Mutations in an antibody Fv against glycine cleavage system H protein

Target, glycine cleavage system H protein from unclassified Lentisphaerota: MAKYYLKTHEWAKIEGDEATIGISAYAAKELGDITYVELPKEGADVIVGDPIGVVESVKAASDVYSPLSGTVTAVNRNLDDDPGIVSNSPEEKGWICKLENIDLDELEDLLTEEDYQKFLKTL

Starting Fv, numbered sequentially along each chain: VH: QVQLQQPGAELVKPGASVKLSCKASGYIFFLYPMNWVKQRPGQGLEWIGNIFPIKGKTNYNEKFKRKATLTVDTSSSTAYMQLSSLTSDDSAVYYCVRRDNTFRPDFYWGQGTLVTVSA VL: DIVMTQAAPSVSVTPGESVSISCRSSKSPKNKFSYNFLYWFLQRPGQSPQLLIYRISKRASGVPDRFSGSGSGTAFTLRISRVEAEDVGVYYCLQILKRLWTFGAGTKLELK

Predicted complex (target, then binder):
């Protein structure tokens, strides 16, 4: 059960052949209060690096890029009514979607939690 | 702004080794693997392998696994490739290449080092 | 091991006309997402390769819309419409699969 990060501040939490996707606490803080989340469609195939959704705040809108290729099996419907969950719990309750059929070889291009924290210190 | 600096040429004797350098600037060196590509005069491109600077993990094209050794010095933001047991088949231009693997990829190429293996 | 085949070592085209360059992978990816890492490069004489197309069909920044890419499975095509003198050079396809980079042998474009 490992967590990996993109340099664009998305995370993927790996559990077997499935992944949960969200944005990091750093990204949530930089955006400020999230007011809207555009979720991907369940059943959609996504490719690593694709925009899969949008998070919007009063300050900005940002694409959410997928850390991994896979098929969307679930989306966080709670974000339809309460997008502020992403602001308040970005790395837990604020998850955006789940993927299956992931390619574990793609993890090599991602940062581990430790390496992501080193990256944040350079910002 | 991303720059990969390579020496222009190396003249070496058969049977010797050479260590090629690639000095990176304009980006955070440890975030990206460094790739190496061979091009013989008038020939196509061949990928040699890459190295991930943080832990030194390498991936090699099987063809070059016994020819090339990739290393990095993160304190100087420099990647190295050592070529061993040189023959005339090793005479080529060698590029270092950084790839951004996001949805809008960029490839940043060094100018290449011409290695000439001559008695 | 994957082999990327560009069957034509060269193509000749009259300026202003169109040409297609083919690239074929020897092996279907086991994962349907893997072949989306297909790229086309142009190397002009004396220069480093320049990216034209990524992910089969997307144009890199600054690349004119007369360059287009297509394909699926194991077969891929670069199409150049309204060929100009500046398009002369060698075209390479590249597939990145399981971290391995495999280039085609190149196709030289010449003007008639």
């Amino acid at each position: 059960m490992a967590k990996y990060y993109l340099k664009t501040h998305e995370w993927a939490k790996i559990e077997g052949d499935e992944a949960t996707i969200g944005i990091s606490a750093y990204a949530a803080k930089e955006l400020g209060d999230i007011t809207y989340v555009e979720l991907p469609k369940e059943g959609a195939d996504v490719i690593v690096g694709d925009p899969i959704g949008v998070v919007e705040s009063v300050k900005a809108a940002s694409d959410v890029y997928s850390p991994l290729s896979g098929t969307v099996t679930a989306v966080n419907r709670n974000l339809d009514d309460d997008p502020g969950i992403v602001s308040n719990s970005p790395e837990e309750k604020g998850w955006i979607c789940k993927l299956e059929n992931i390619d574990l070889d793609e993890l090599e291009d991602l940062l581990t939690e430790e390496d992501y924290q080193k990256f944040l210190k350079t910002l | 702004q991303v720059q990969l600096q390579q020496p222009g040429a190396e003249l070496v004797k058969p049977g010797a080794s050479v260590k090629l350098s690639c000095k990176a600037s304009g980006y955070i060196f440890f975030l990206y693997p460094m790739n190496w590509v061979k091009q013989r005069p008038g020939q196509g491109l061949e990928w040699i392998g890459n190295i991930f600077p943080i832990k030194g993990k390498t991936n090699y094209n099987e063809k070059f696994k016994r020819k090339a050794t990739l290393t990095v010095d993160t304190s100087s933001s420099t990647a190295y490739m050592q070529l061993s047991s040189l023959t005339s088949d090793d005479s080529a231009v060698y590029y270092c290449v950084r790839r951004d693997n996001t949805f809008r990829p960029d490839f940043y190429w060094g100018q290449g080092t011409l290695v000439t293996v001559s008695a | 091991d994957i082999v990327m085949t560009q069957a034509a070592p060269s193509v000749s085209v009259t300026p202003g006309e169109s040409v297609s360059i083919s690239c074929r992978s020897s092996k279907s990816p086991k994962n349907k997402f893997s072949y989306n890492f297909l790229y086309w490069f142009l190397q002009r004489p004396g220069q480093s390769p320049q990216l034209l197309i990524y992910r089969i069909s997307k144009r890199a920044s600054g690349v004119p819309d007369r360059f287009s890419g297509s394909g699926s499975g194991t077969a891929f095509t670069l199409r150049i419409s309204r060929v100009e003198a500046e398009d002369v050079g060698v075209y390479y396809c590249l597939q990145i699969l399981k971290r391995l980079w495999t280039f085609g042998a190149g196709t030289k474009l010449e003007l008639k």

Every structure and binding outcome was computed, and none was measured.

1. Heavy p.Thr102Pro + light p.Tyr35Arg greatly weakened predicted affinity relative to the starting design. Neither heavy Thr102 (CDR-H3) nor light Tyr35 (CDR-L1) had made a stable target contact. The candidate could not be placed reliably on the target, so contacts did not explain the loss, and it was dropped.

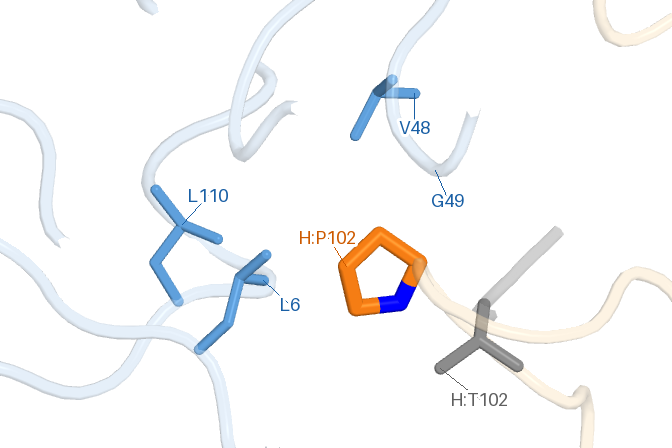
Heavy p.Thr102Pro, with the old side chain gray, the new one orange and target Leu6, Val48, Gly49 and Leu110 blue. In every panel, a dashed line is a polar contact in that particular model; the discussion ignores those that don't recur across predictions.

2. Following light p.Tyr35Arg + light p.Ile96Glu, the complex showed severely impaired predicted binding and no dependable arrangement. Light Ile96 (CDR-L3), like Tyr35, had no persistent target contact. Replacing its hydrophobic side chain with a charged one may have disturbed the loop, but the two effects could not be separated. Neither mutation was kept.

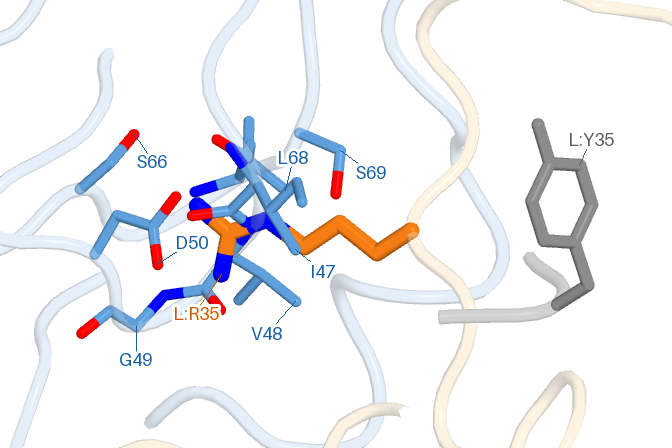
Light p.Tyr35Arg, overlaid on the earlier pose, with target Ile47, Val48, Asp50 and Ser69.

3. For the heavy p.Thr102Pro variant, predicted affinity declined sharply, and again no reliable complex emerged. This mutation was therefore enough by itself to cause a large loss. Proline restricts the backbone and removes an amide hydrogen, which may have altered the shape of CDR-H3. The starting design was retained.

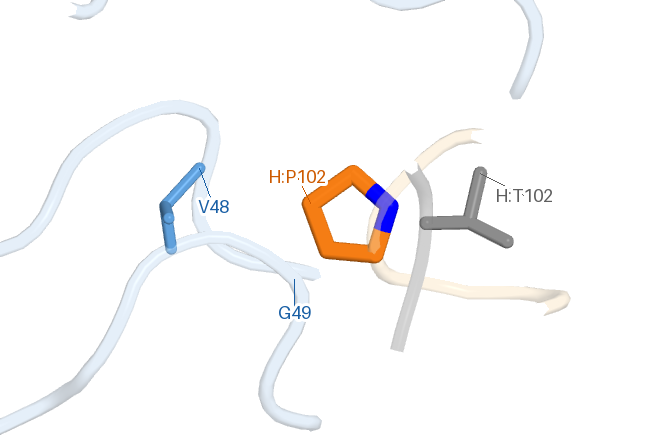
Heavy p.Thr102Pro, overlaid on the earlier pose, with target Val48 and Gly49.

4. Heavy p.Ile28Val left predicted affinity about as it was. In CDR-H1, Ile28 had rested against target Phe119, a contact the shorter valine lost, while light Lys98 gained contact with target Asp105. The lost packing was apparently minor or compensated, and the mutation was not kept.

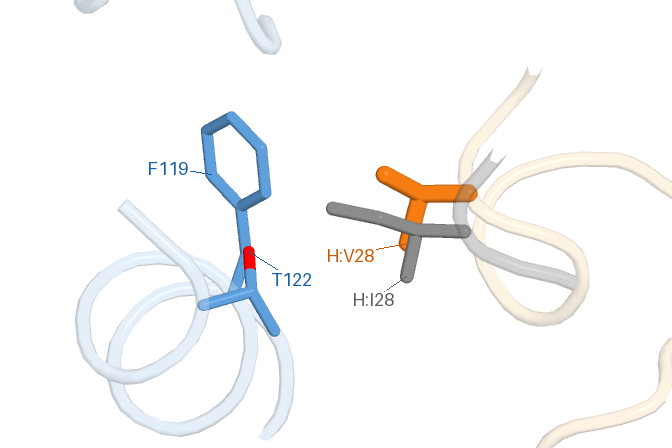
Heavy p.Ile28Val with target Phe119 and Thr122.

5. Following light p.Phe33Arg, modelled binding was greatly impaired. In CDR-L1, Phe33 had lain across target Asp45, Ile47, Ser69 and Gly70, whereas the arginine candidate had no trustworthy placement and was dropped. Despite the acidic Asp45, this patch seemed to suit a flat, nonpolar ring better than a flexible, positively charged side chain.

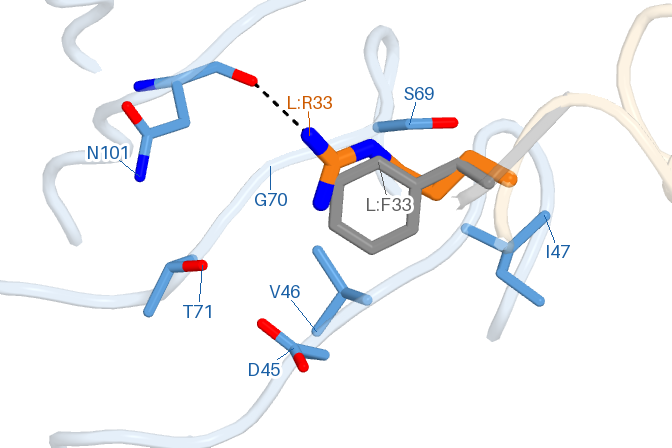
Light p.Phe33Arg with target Asp45, Ile47, Ser69 and Gly70.

6. For the heavy p.Phe52Arg + light p.Arg99Lys variant, predicted affinity improved. Heavy Phe52 (CDR-H2) had packed against target Glu108, and arginine instead hydrogen-bonded to that residue's backbone. Light Arg99 (CDR-L3) had formed salt bridges with target Asp105 and Glu108, and lysine kept only the bridge and packing with Glu108. Elsewhere, heavy Lys55 gained a salt bridge to target Glu114, and light Asn31 gained hydrogen bonds to the backbone of target Asn101 and Ile102. Salt bridges from heavy Lys57 to target Glu108 and from light Arg55 to target Asp50 disappeared. The new backbone bonds may have outweighed these losses, although this candidate could not assign credit to either mutation. It became the best design so far.

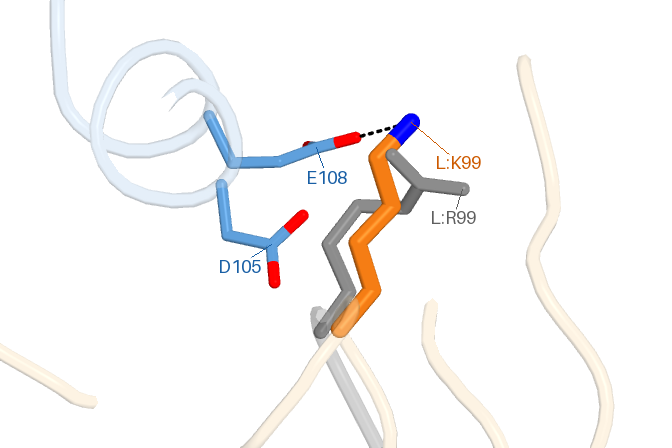
Light p.Arg99Lys with target Asp105 and Glu108, the old binder overlaid on the new pose.

7. Heavy p.Thr102Pro, applied to candidate 6, weakened predicted affinity and was not kept. In this background Thr102 touched target Leu6, and proline touched both Leu6 and Val48. The light chain gained salt bridges to target Asp50 and Asp105, but light Asn31 lost its bonds to the target backbone and light Ser34 lost a hydrogen bond to target Asp103. The more rigid CDR-H3 may have shifted the binder at the expense of CDR-L1.

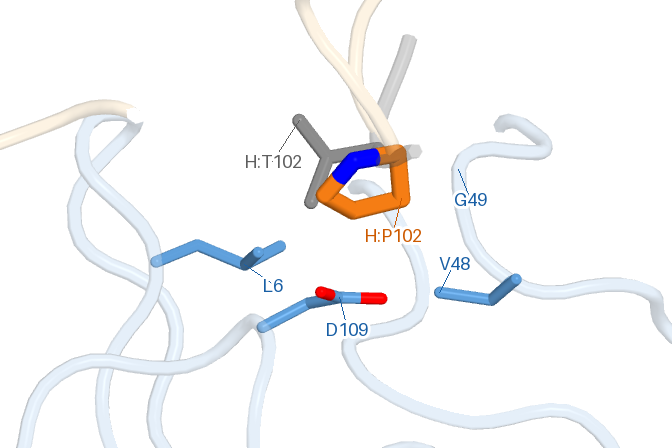
Heavy p.Thr102Pro with target Leu6, Val48, Gly49 and Asp109.

8. Following heavy p.Pro33Ala + light p.Arg55Ile, predicted binding was severely impaired, with no credible docking geometry. Heavy Pro33 (CDR-H1) had made no consistent contact, while light Arg55 (CDR-L2) had packed against target Ile47 and hydrogen-bonded to the backbone of target Val48. An isoleucine side chain cannot make that bond, but losing proline could also have loosened CDR-H1. Both mutations were dropped.

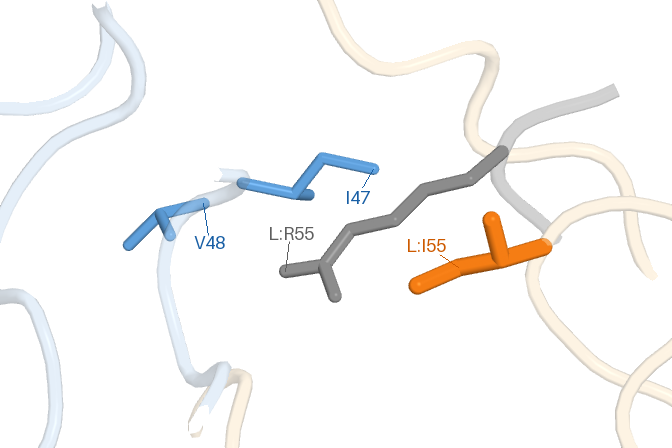
Light p.Arg55Ile with target Ile47 and Val48.

9. For the light p.Tyr35Arg variant, predicted affinity held roughly steady. Neither side chain engaged the target consistently. Light Asn31 gained contact with target Asp103 and light Arg55 recovered its salt bridge to target Asp50, without evident benefit. Candidate 6 remained the best design so far.

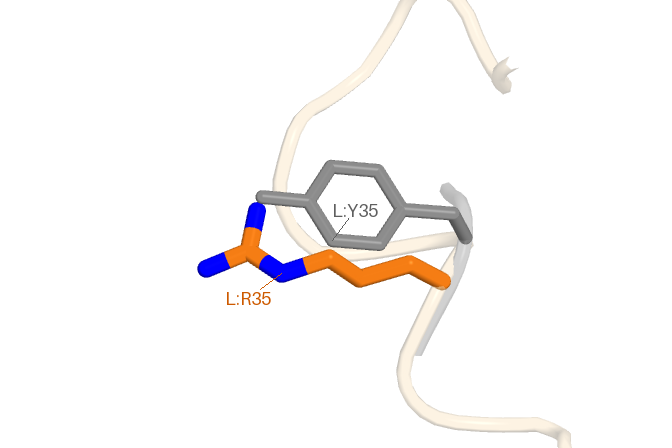
Light p.Tyr35Arg, with no target residue near enough to draw.

10. Light p.Leu97Thr improved predicted affinity for the target. Both leucine and threonine only grazed target Asp105 from CDR-L3. Elsewhere, heavy Phe103 gained packing against target Leu6 and Gly49, and light Asn36 gained a hydrogen bond to target Ser69, while light Asn31 lost its bond to target Ile102. The smaller, polar residue probably acted indirectly, perhaps by letting neighbouring loops settle. This became the best design so far.

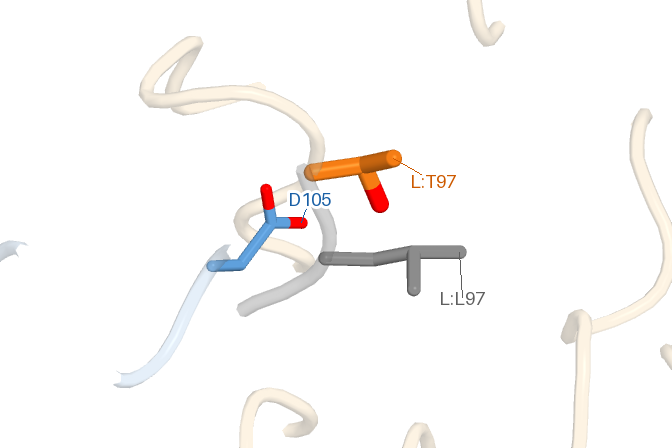
Light p.Leu97Thr with target Asp105.

11. Following heavy p.Lys55Tyr + light p.Arg55Val, computed binding was far poorer and the binder's placement uncertain. Tyrosine could not reproduce the salt bridge from heavy Lys55 (CDR-H2) to Glu114 on a target helix, nor valine the hydrogen bond from light Arg55 to target Val48. Either loss, or the reduced positive charge facing an acidic surface, could have been responsible. Neither mutation was kept.

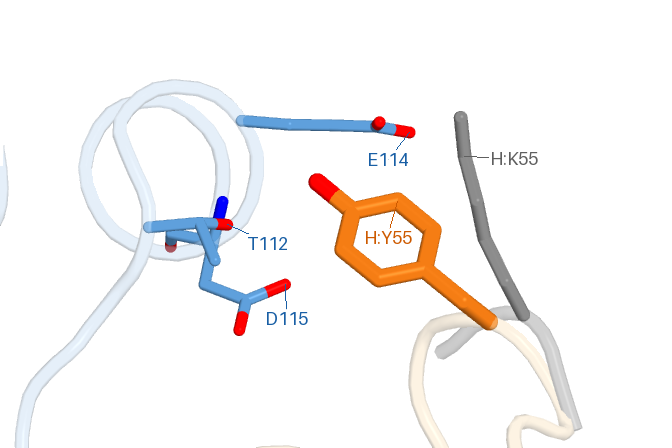
Heavy p.Lys55Tyr, overlaid on the earlier pose, with target Thr112, Glu114 and Asp115.

12. For the heavy p.Arg52Phe variant, predicted affinity declined. This reversion exchanged the hydrogen bond to the backbone of target Glu108 for simple packing, and heavy Ile54 lost contact with target Lys118. It isolated a contribution from Arg52, plausibly as a hydrogen-bond donor, and arginine stayed.

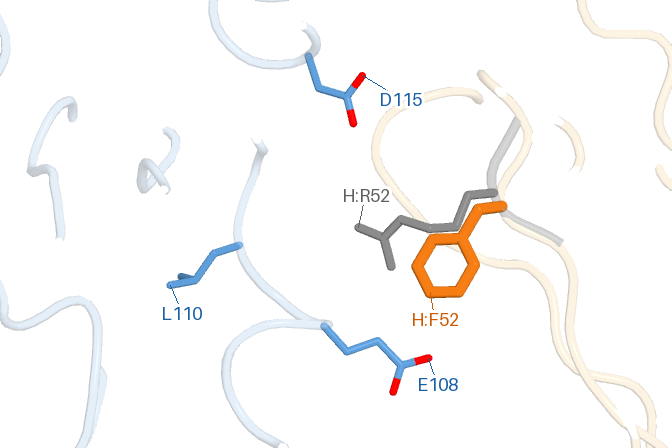
Heavy p.Arg52Phe with target Glu108, Leu110 and Asp115.

13. Light p.Tyr35Arg + light p.Lys99Arg greatly weakened predicted affinity. Light position 35 still lacked a stable contact. Light Lys99 had packed against target Glu108, whereas arginine only brushed Asp105 and Glu108. Salt bridges returned at heavy Lys57 and light Arg55, but heavy Phe103 lost target Leu6 and Thr8, and heavy Ile54 lost target Lys118. The added charge pairs apparently did not make up for this packing, and the candidate was dropped.

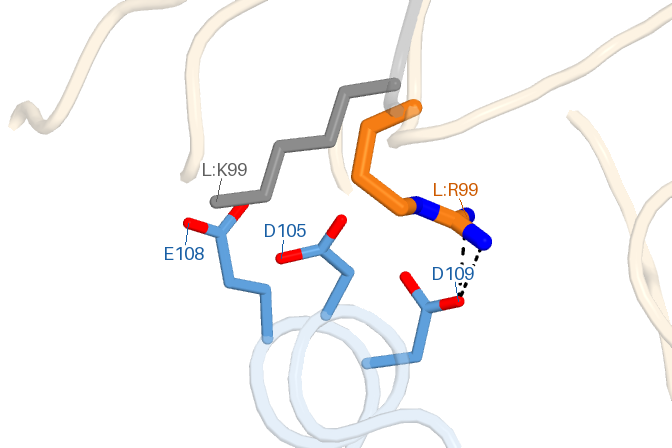
Light p.Lys99Arg with target Asp105, Glu108 and Asp109, the old binder overlaid on the new pose.

14. Following light p.Tyr35Arg alone, the complex showed impaired predicted binding relative to candidate 10, and tyrosine was retained. Neither residue held a target contact, leaving unexplained why a mutation tolerated with light Leu97 was harmful with Thr97. The larger decline in candidate 13 suggested that light Arg99 had carried an additional cost.

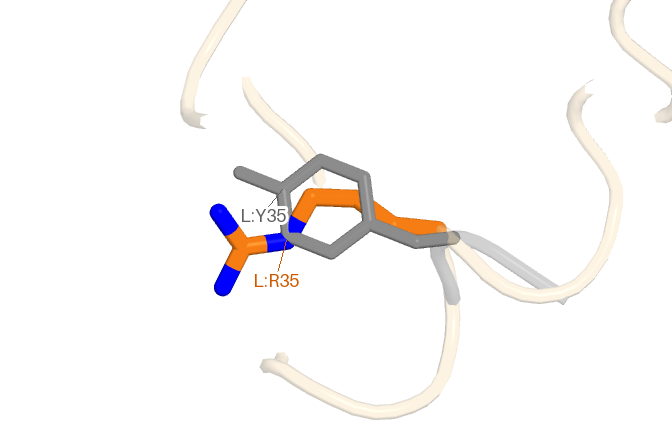
Light p.Tyr35Arg, with no target residue within drawing range.

The overall best was candidate 10, carrying heavy p.Phe52Arg + light p.Leu97Thr + light p.Arg99Lys. Its predicted binding was far better than that of the starting design, and its interface was modelled with moderate confidence.

Final Fv: VH: QVQLQQPGAELVKPGASVKLSCKASGYIFFLYPMNWVKQRPGQGLEWIGNIRPIKGKTNYNEKFKRKATLTVDTSSSTAYMQLSSLTSDDSAVYYCVRRDNTFRPDFYWGQGTLVTVSA VL: DIVMTQAAPSVSVTPGESVSISCRSSKSPKNKFSYNFLYWFLQRPGQSPQLLIYRISKRASGVPDRFSGSGSGTAFTLRISRVEAEDVGVYYCLQITKKLWTFGAGTKLELK

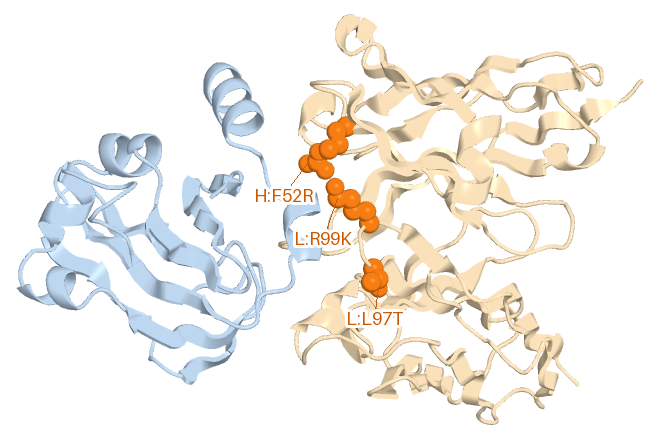
The final complex, with the target pale blue, the binder pale orange and side chains differing from the start as orange spheres.

The predictions favored aromatic packing combined with hydrogen-bond donors and basic residues facing this acidic target. Light Phe33 covered the patch around target Ile47 and Gly70. Heavy Phe103 met target Leu6 and Tyr65, and heavy Phe30 and Leu31 met target Phe119, although these three binder positions were never varied. Around target Glu108, the preferences were arginine at heavy 52 and lysine at light 99, with threonine at nearby light 97. Heavy Lys55 and light Arg55 appeared worth preserving, though they were changed only in double mutants. The predictions argued against proline at heavy 102 and arginine at light 33, and arginine at light 35 was neutral at best, so added positive charge appeared useful only where it suited the local contacts.